# Reading the interface between a minibinder and CtsR

The binder covers a surface of CtsR, a transcriptional regulator from Eubacteriales, formed mainly by helices near the start of the target chain. Leucine and phenylalanine side chains make a hydrophobic patch there, bordered by polar and acidic residues.

Target sequence: MARLSDLIEAFIKQLINDTDGVVEIQRNELANQFNCVPSQINYVIDTRFTTDKGYYVESRRGGGGYISIRRVNITRPGSYLMHIVNSMGNSISQQSANIFINNFIDYEVISENESLLLKAATSDKALGIVQMPERDMVRAAILKNMLVSLIAKKEK

Starting minibinder, 87 residues: SPANLNANGRPVTQRQEIRVLHRVLEGLILGSGLPEGDKQELRRVKDAIVRRFAAADPAKARVIDYLREMQRAIAEAQRRYRARNGQ

This is the structural model for those sequences.
Amino acid sequence: MARLSDLIEAFIKQLINDTDGVVEIQRNELANQFNCVPSQINYVIDTRFTTDKGYYVESRRGGGGYISIRRVNITRPGSYLMHIVNSMGNSISQQSANIFINNFIDYEVISENESLLLKAATSDKALGIVQMPERDMVRAAILKNMLVSLIAKKEK
Amino acid sequence: SPANLNANGRPVTQRQEIRVLHRVLEGLILGSGLPEGDKQELRRVKDAIVRRFAAADPAKARVIDYLREMQRAIAEAQRRYRARNGQ
Repeated sequence: MARLSDLIEAFIKQLINDTDGVVEIQRNELANQFNCVPSQINYVIDTRFTTDKGYYVESRRGGGGYISIRRVNITRPGSYLMHIVNSMGNSISQQSANIFINNFIDYEVISENESLLLKAATSDKALGIVQMPERDMVRAAILKNMLVSLIAKKEK
Repeated sequence: SPANLNANGRPVTQRQEIRVLHRVLEGLILGSGLPEGDKQELRRVKDAIVRRFAAADPAKARVIDYLREMQRAIAEAQRRYRARNGQ
């Protein structure tokens, strides 16, 4: 039998697919549906619905226990892009950075020319003088700052 | 494009839950490794499970119970398949 976490994940993924890429869920209601504690729901969301897996999660203010889970695909300018950038973390590999950049191309958030510059500036070739683990930390900082600048310019 | 994609927070409806249950159960059948004939029989079981979920009291029905029922049906079908091909 599949583990409970796998069933919860499968159910949430199908909800997201059924709702055009976004779902709002109350933790207590979902926990009741799966006969589990709300912390199990939090665990699944925190481990299976991460930004690097193509998801963006936002908790509702006000203590209602609602969460919003969005598949990262077509961006709304401004707030969602900034949340994605902020969730990138303090360290990123070249491979993960390139996947991130390619997703932004695919959804027409950045141009092909912008993506070439981003990939070049964050490459191991460009950053090779910096040793690990600092290289991955520098890569994340550069990528975040460049994306923030591009987002800020487009909002004008 | 969908002009009013309601990304926002409409609560999950019972109709959505029913559709989602159907798709999750189908995914479990597809992942079973069984021949198509056995899968077709399991789809009849799936349809019966979904009908019972749809007719159940929403306040008392728990999705996990229906998922576990399907898993038990799949496990029984897998045991029967192994037995007829077991040696």

Binder helix 1 lays Val20 and Val24 against target Phe11 and Gln14. Helix 3 brings Val63, Ile64 and Leu67 to a surface made of target Leu4, Leu7, Phe11, Gln33 and Phe34.

All structures here are predictions, and every effect on binding is computed from them rather than measured. Each design mutates the binder and is compared with the running best, initially the starting sequence.

## 1. Asn6 to Asp and Thr13 to Ser

Mutating Asn6 to Asp and Thr13 to Ser sends computed binding sharply down. Neither original loop residue holds a steady contact with the target, and the variant cannot be placed reliably, so contacts do not explain the loss. The start remains the running best.

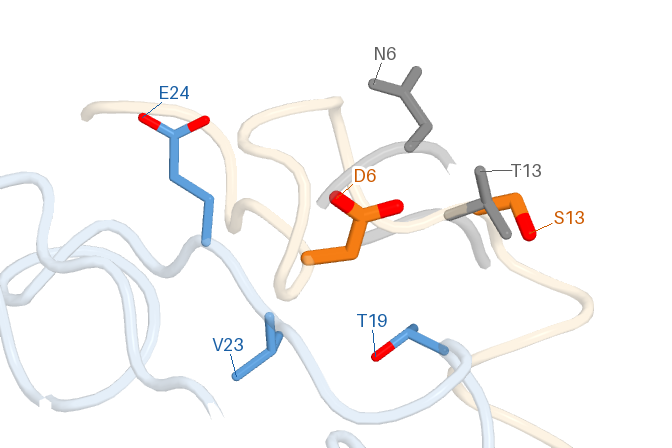
Asn6 to Asp and Thr13 to Ser, overlaid on the earlier pose, with old side chains in gray, new ones in orange, and target Thr19, Val23 and Glu24 in blue. Dashes in these pictures mark polar contacts in a single prediction; only those that persist from model to model count as bonds in the text.

## 2. Leu28 to Val and Val63 to Leu

With Leu28 to Val and Val63 to Leu, predicted binding is reduced. Shortening position 28 in helix 1 removes a glancing contact with target Leu7, while Leu63 keeps valine's contacts with target Phe11 and Gln33. Either the lost reach or the added bulk could be responsible, and neither mutation is kept.

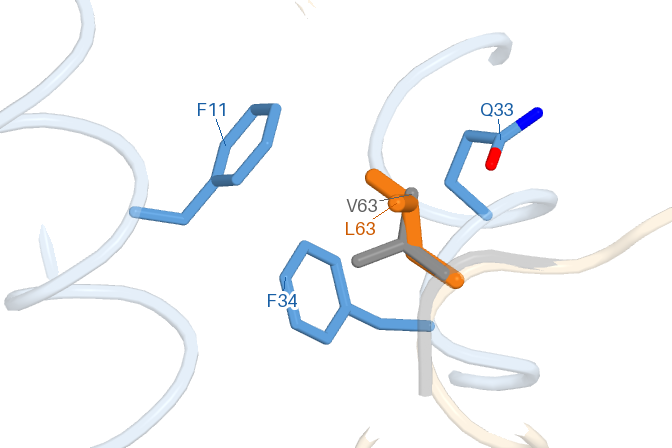
Val63 to Leu beside target Phe11, Gln33 and Phe34.

## 3. Arg19 to Val and Gln71 to Arg

The design combining Arg19 to Val with Gln71 to Arg is far inferior by the score. In the running best, Arg19 forms a salt bridge with target Asp18, and Gln71 in helix 3 rests against target Met1 and Leu7. The variant has no dependable pose. Losing an ion pair and bringing a charge to nonpolar side chains are both plausible costs.

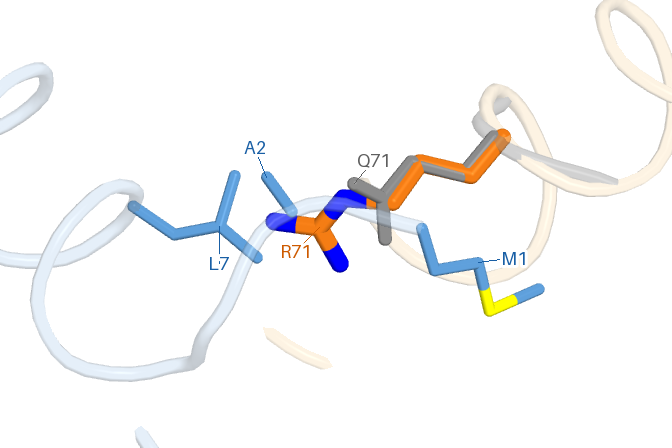
Gln71 to Arg, overlaid on the earlier pose, near target Met1, Ala2 and Leu7.

## 4. Leu5 to Val and Val63 to Arg

Changing Leu5 to Val and Val63 to Arg greatly reduces predicted binding. Loop residue Leu5 has no lasting target contact, whereas Val63 sits against target Phe11 and Gln33. A long, charged arginine probably suits that site poorly, but the pose is uncertain and the mutations are not tested separately.

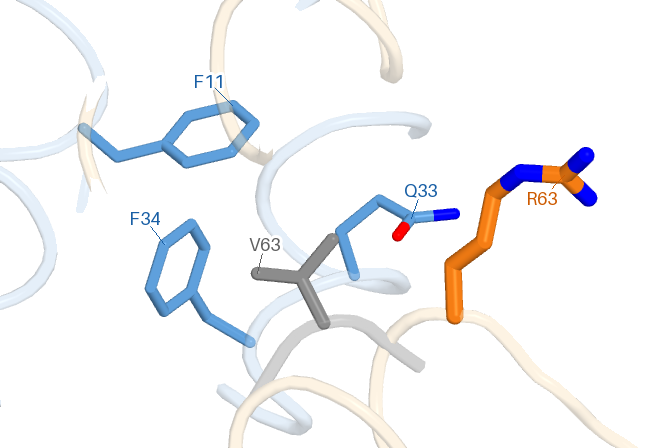
Val63 to Arg, overlaid on the earlier pose, with target Phe11, Gln33 and Phe34.

## 5. Asn6 to Asp

With Asn6 to Asp alone, computed binding goes down steeply. This mutation is therefore enough to produce a loss like that of design 1. Extra negative charge may be unwelcome near an acidic surface, but Asn6 has no steady partner and the variant no reliable placement, so contacts cannot confirm this.

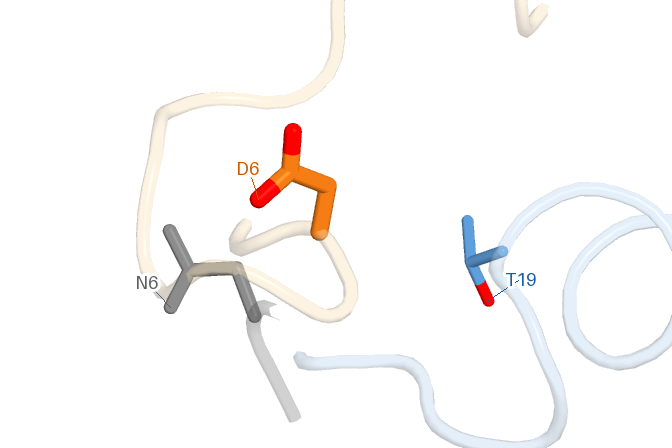
Asn6 to Asp, overlaid on the earlier pose, near target Thr19.

## 6. Val12 to Tyr and Ile64 to Thr

Val12 to Tyr together with Ile64 to Thr leaves predicted binding much reduced. Loop residue Val12 originally touches target Leu15, and Ile64 lies against target Leu4 and Phe34. The new complex is too uncertain to read. Tyrosine may crowd its site, or polar threonine may cover the hydrophobic patch poorly.

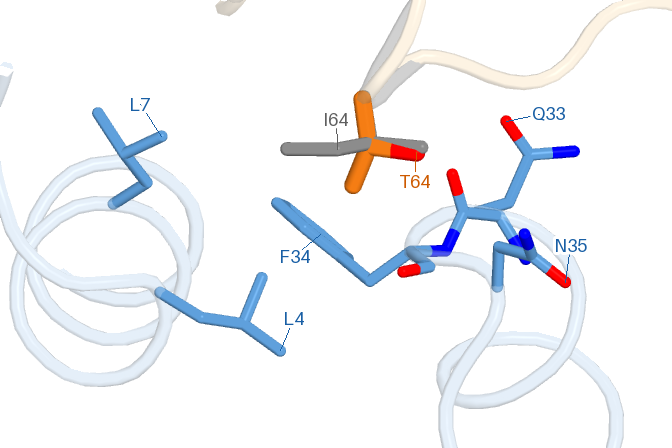
Ile64 to Thr, overlaid on the earlier pose, with target Leu4, Leu7, Gln33, Phe34 and Asn35.

## 7. Arg23 to Phe

Mutating Arg23 to Phe gives a design that is far inferior by the score. From helix 1, Arg23 runs along target Gln14 and pairs with target Asp18. Phenylalanine cannot form that salt bridge, a likely reason for the loss, although the variant yields no trustworthy pose. The start is still the running best.

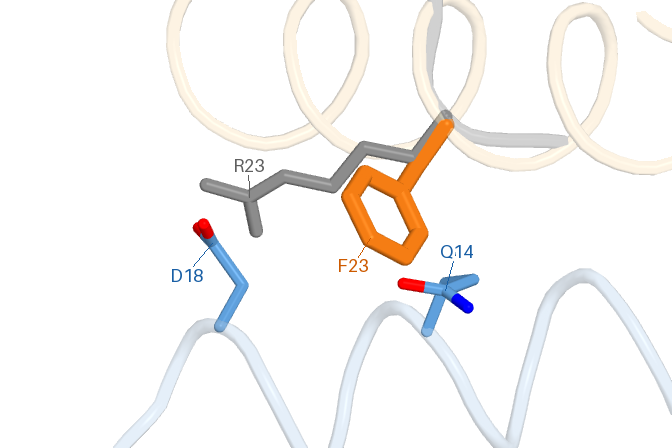
Arg23 to Phe, overlaid on the earlier pose, beside target Gln14 and Asp18.

## 8. Asn6 to Asp and Glu17 to Leu

When Asn6 to Asp is paired with Glu17 to Leu, computed binding goes up sharply. Glu17 in helix 1 holds a negative charge close to target Glu29, and the leucine replacing it meets target Phe11. Asp6 only grazes target Glu24, while binder Val63 gains contact with target Phe34.

This design differs from design 5 only at position 17, so Leu17 earns the credit, probably by exchanging repulsion for hydrophobic contact. Both mutations pass into the new running best.

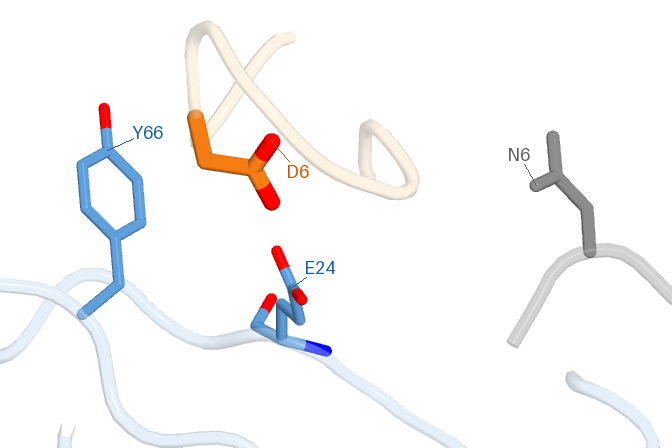
Asn6 to Asp near target Glu24 and Tyr66, with the old binder overlaid on the new pose.

## 9. Leu5 to Met and Leu67 to Phe

After Leu5 to Met and Leu67 to Phe, predicted binding is essentially unchanged. Position 5 loses a faint contact with target Gln26. Phe67 retains target Leu7 and Phe34 and also reaches target Phe11, but binder Val24 loses its contact with that ring. These changes may offset one another, and neither mutation is kept.

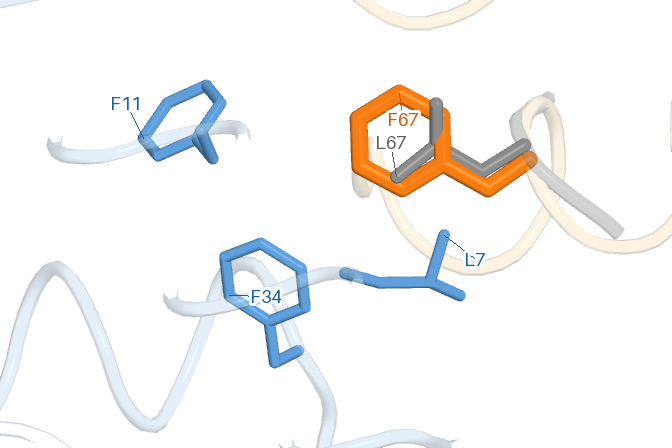
Leu67 to Phe among target Leu7, Phe11 and Phe34.

## 10. Asn4 to Tyr

Mutating Asn4 to Tyr improves predicted binding. The asparagine in this N-terminal loop has no stable partner, whereas tyrosine nestles among target Phe11, Leu15, Ile25 and Leu30. Binder Ala3 and Leu5 gain backbone-to-backbone hydrogen bonds with target Gln26 and Glu24, respectively, and the backbone of binder Pro2 bonds to target Tyr66.

The ring appears to anchor the loop so that it can pair along a target strand. This design becomes the running best.

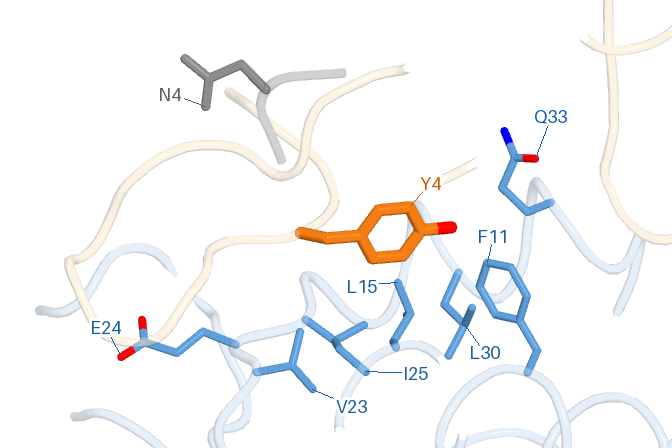
Asn4 to Tyr among target Phe11, Leu15, Ile25 and Leu30, with the old binder overlaid on the new pose.

## 11. Ile64 to Val

Trimming Ile64 to Val leaves computed binding about level. Valine gives up target Leu4 but preserves the contact with target Phe34 and the backbone hydrogen bond to target Gln33. Isoleucine's extra carbon seems dispensable, though the running best retains it.

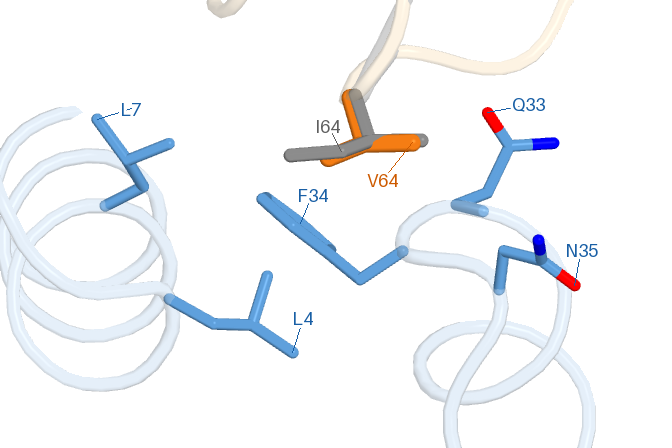
Ile64 to Val with target Leu4, Leu7, Gln33, Phe34 and Asn35.

## 12. Ala3 to Ser

The Ala3 to Ser design is comparable to the running best by the score. Either loop residue touches target Glu29 and forms a backbone hydrogen bond with target Gln26. That bond needs no side-chain hydroxyl, which may explain the tolerance. Ala3 stays.

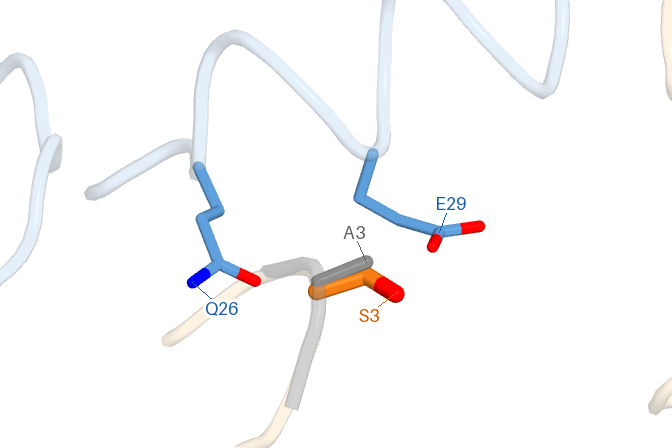
Ala3 to Ser beside target Gln26 and Glu29.

## 13. Ser1 to Gln

Changing Ser1 to Gln has little effect on predicted binding. Serine's hydrogen bond to target Gln26 gives way to light contact with target Gln26 and Tyr66. A bond at the tip of the chain probably contributes little, since water can compete for it. Ser1 is retained.

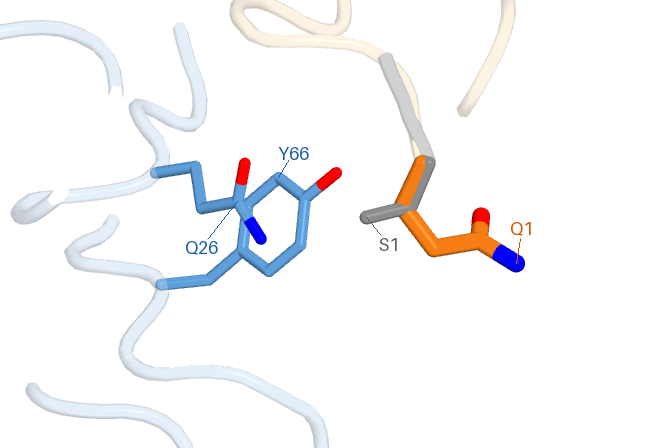
Ser1 to Gln near target Gln26 and Tyr66.

## 14. Val63 to Thr and Gln71 to Val

With Val63 to Thr and Gln71 to Val, computed binding holds roughly steady. Threonine, shaped much like valine, still meets target Phe11 and Phe34, keeps the backbone bonds to target Gln33 and adds another hydrogen bond there. Val71 stays against target Met1 and Leu7 but lacks glutamine's bond to the backbone of target Ala2. Binder Arg62 also loses contact with target Gln33. Gains and losses may balance, and the pair is not carried forward.

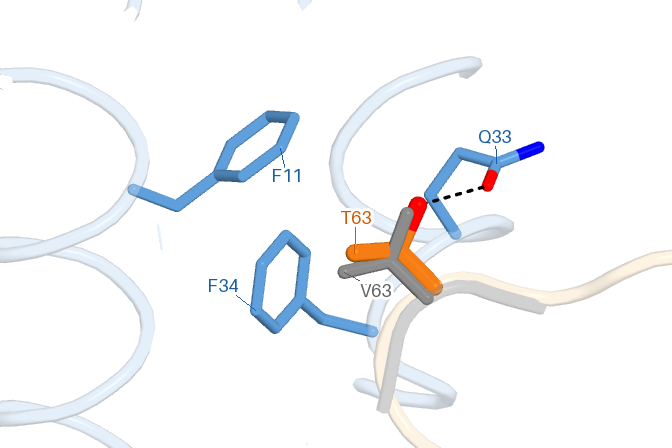
Val63 to Thr beside target Phe11, Gln33 and Phe34.

## 15. Arg62 to Tyr

Arg62 to Tyr leaves predicted binding about the same. In the loop before helix 3, arginine touches target Gln33 and Asn35 and hydrogen-bonds to the latter, while tyrosine leans on target Asn32. Arginine's particular contacts thus appear replaceable, but the running best does not change.

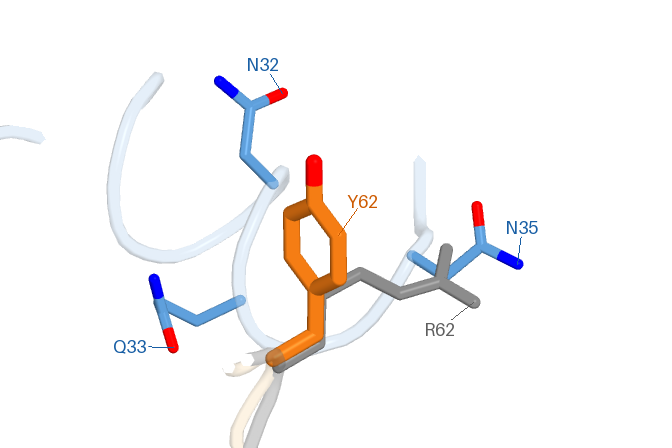
Arg62 to Tyr with target Asn32, Gln33 and Asn35.

## 16. Tyr4 to Phe

On mutating Tyr4 to Phe, computed binding hardly moves. Both rings contact target Phe11, Leu15, Ile25 and Leu30, which suggests that the ring does the work and the hydroxyl adds little. Tyr4 remains.

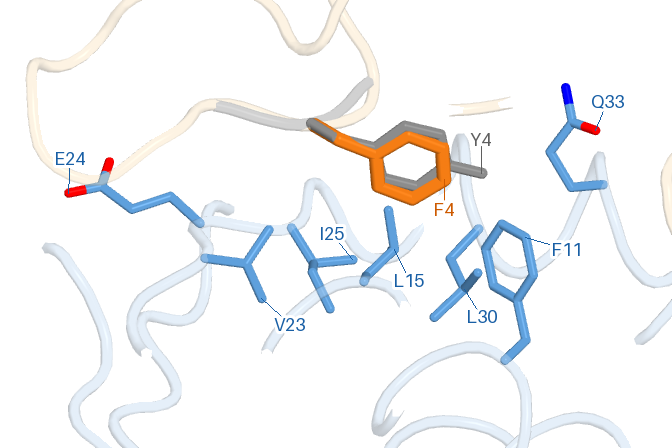
Tyr4 to Phe among target Phe11, Leu15, Ile25 and Leu30.

## 17. Ala3 to Ser and Tyr4 to Leu

Combining Ala3 to Ser with Tyr4 to Leu gives a design inferior by the score. Ser3 keeps alanine's contacts. The new leucine reaches target Leu15 and Ile25 but misses target Phe11 and Leu30, and binder Val24 also loses target Phe11. Because serine alone is neutral in design 12, leucine is the likely cause, apparently filling the site less fully than a ring. Neither mutation is kept.

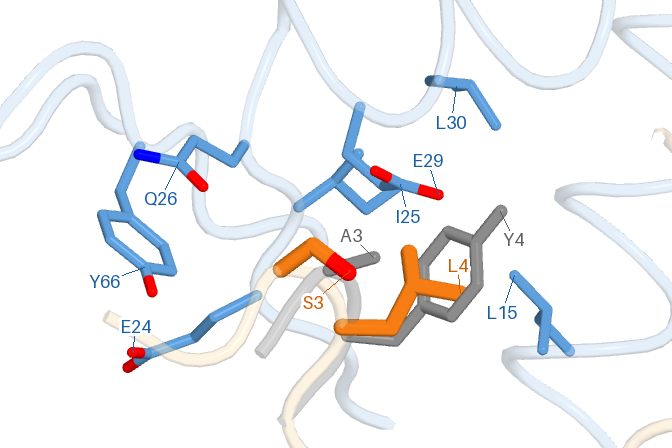
Tyr4 to Leu and Ala3 to Ser with target Leu15, Ile25, Gln26, Glu29 and Leu30.

## 18. Leu5 to Trp

Enlarging Leu5 to Trp leaves predicted binding effectively unchanged. Tryptophan keeps the backbone bond to target Glu24 and the contacts with target Glu24 and Tyr66. It also reaches target Gln26, but binder Pro2 loses its hydrogen bond to target Tyr66. The extra bulk seems to offer no net benefit, and Leu5 stays.

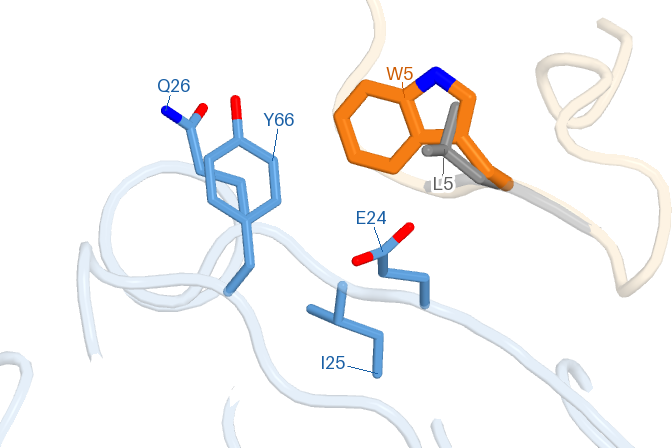
Leu5 to Trp beside target Glu24, Ile25, Gln26 and Tyr66.

## What CtsR wants from a binder

The overall best is design 10, which carries Asn4 to Tyr, Asn6 to Asp and Glu17 to Leu. Its modelled interface is confident, and its predicted binding is greatly improved over the start.

Final sequence: SPAYLDANGRPVTQRQLIRVLHRVLEGLILGSGLPEGDKQELRRVKDAIVRRFAAADPAKARVIDYLREMQRAIAEAQRRYRARNGQ

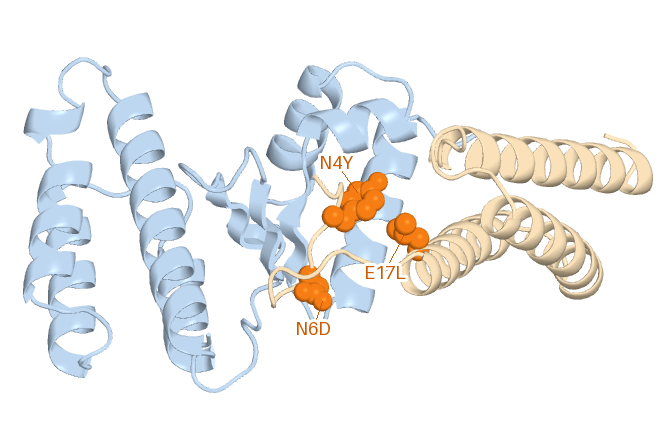
The whole final complex, with the target in pale blue, the binder in pale orange and side chains that differ from the start as orange spheres.

The predictions favor hydrophobic cover around target Phe11. An aromatic ring at binder position 4, either tyrosine or phenylalanine, serves better than leucine and comes with backbone pairing through positions 3 and 5. In helix 1, leucine is preferred to glutamate at 17, Val20 and Val24 supply nonpolar contact, and Arg19 and Arg23 complement target Asp18.

In helix 3, the models favor a compact, branched residue at 63, isoleucine or valine at 64, and a hydrophobic residue at 67, with the backbone bonds to target Gln33 intact. Binder positions 1, 3, 5 and 62 each tolerate a substitution without clear gain.

The predictions argue against an acidic residue near target Glu29 and against giving up the Arg23 salt bridge. Asp6 is present in the best design, but alone it is harmful and it has no demonstrated benefit. Larger side chains at 63, threonine at 64 and loss of Arg19 also look best avoided, although that evidence comes only from paired mutations.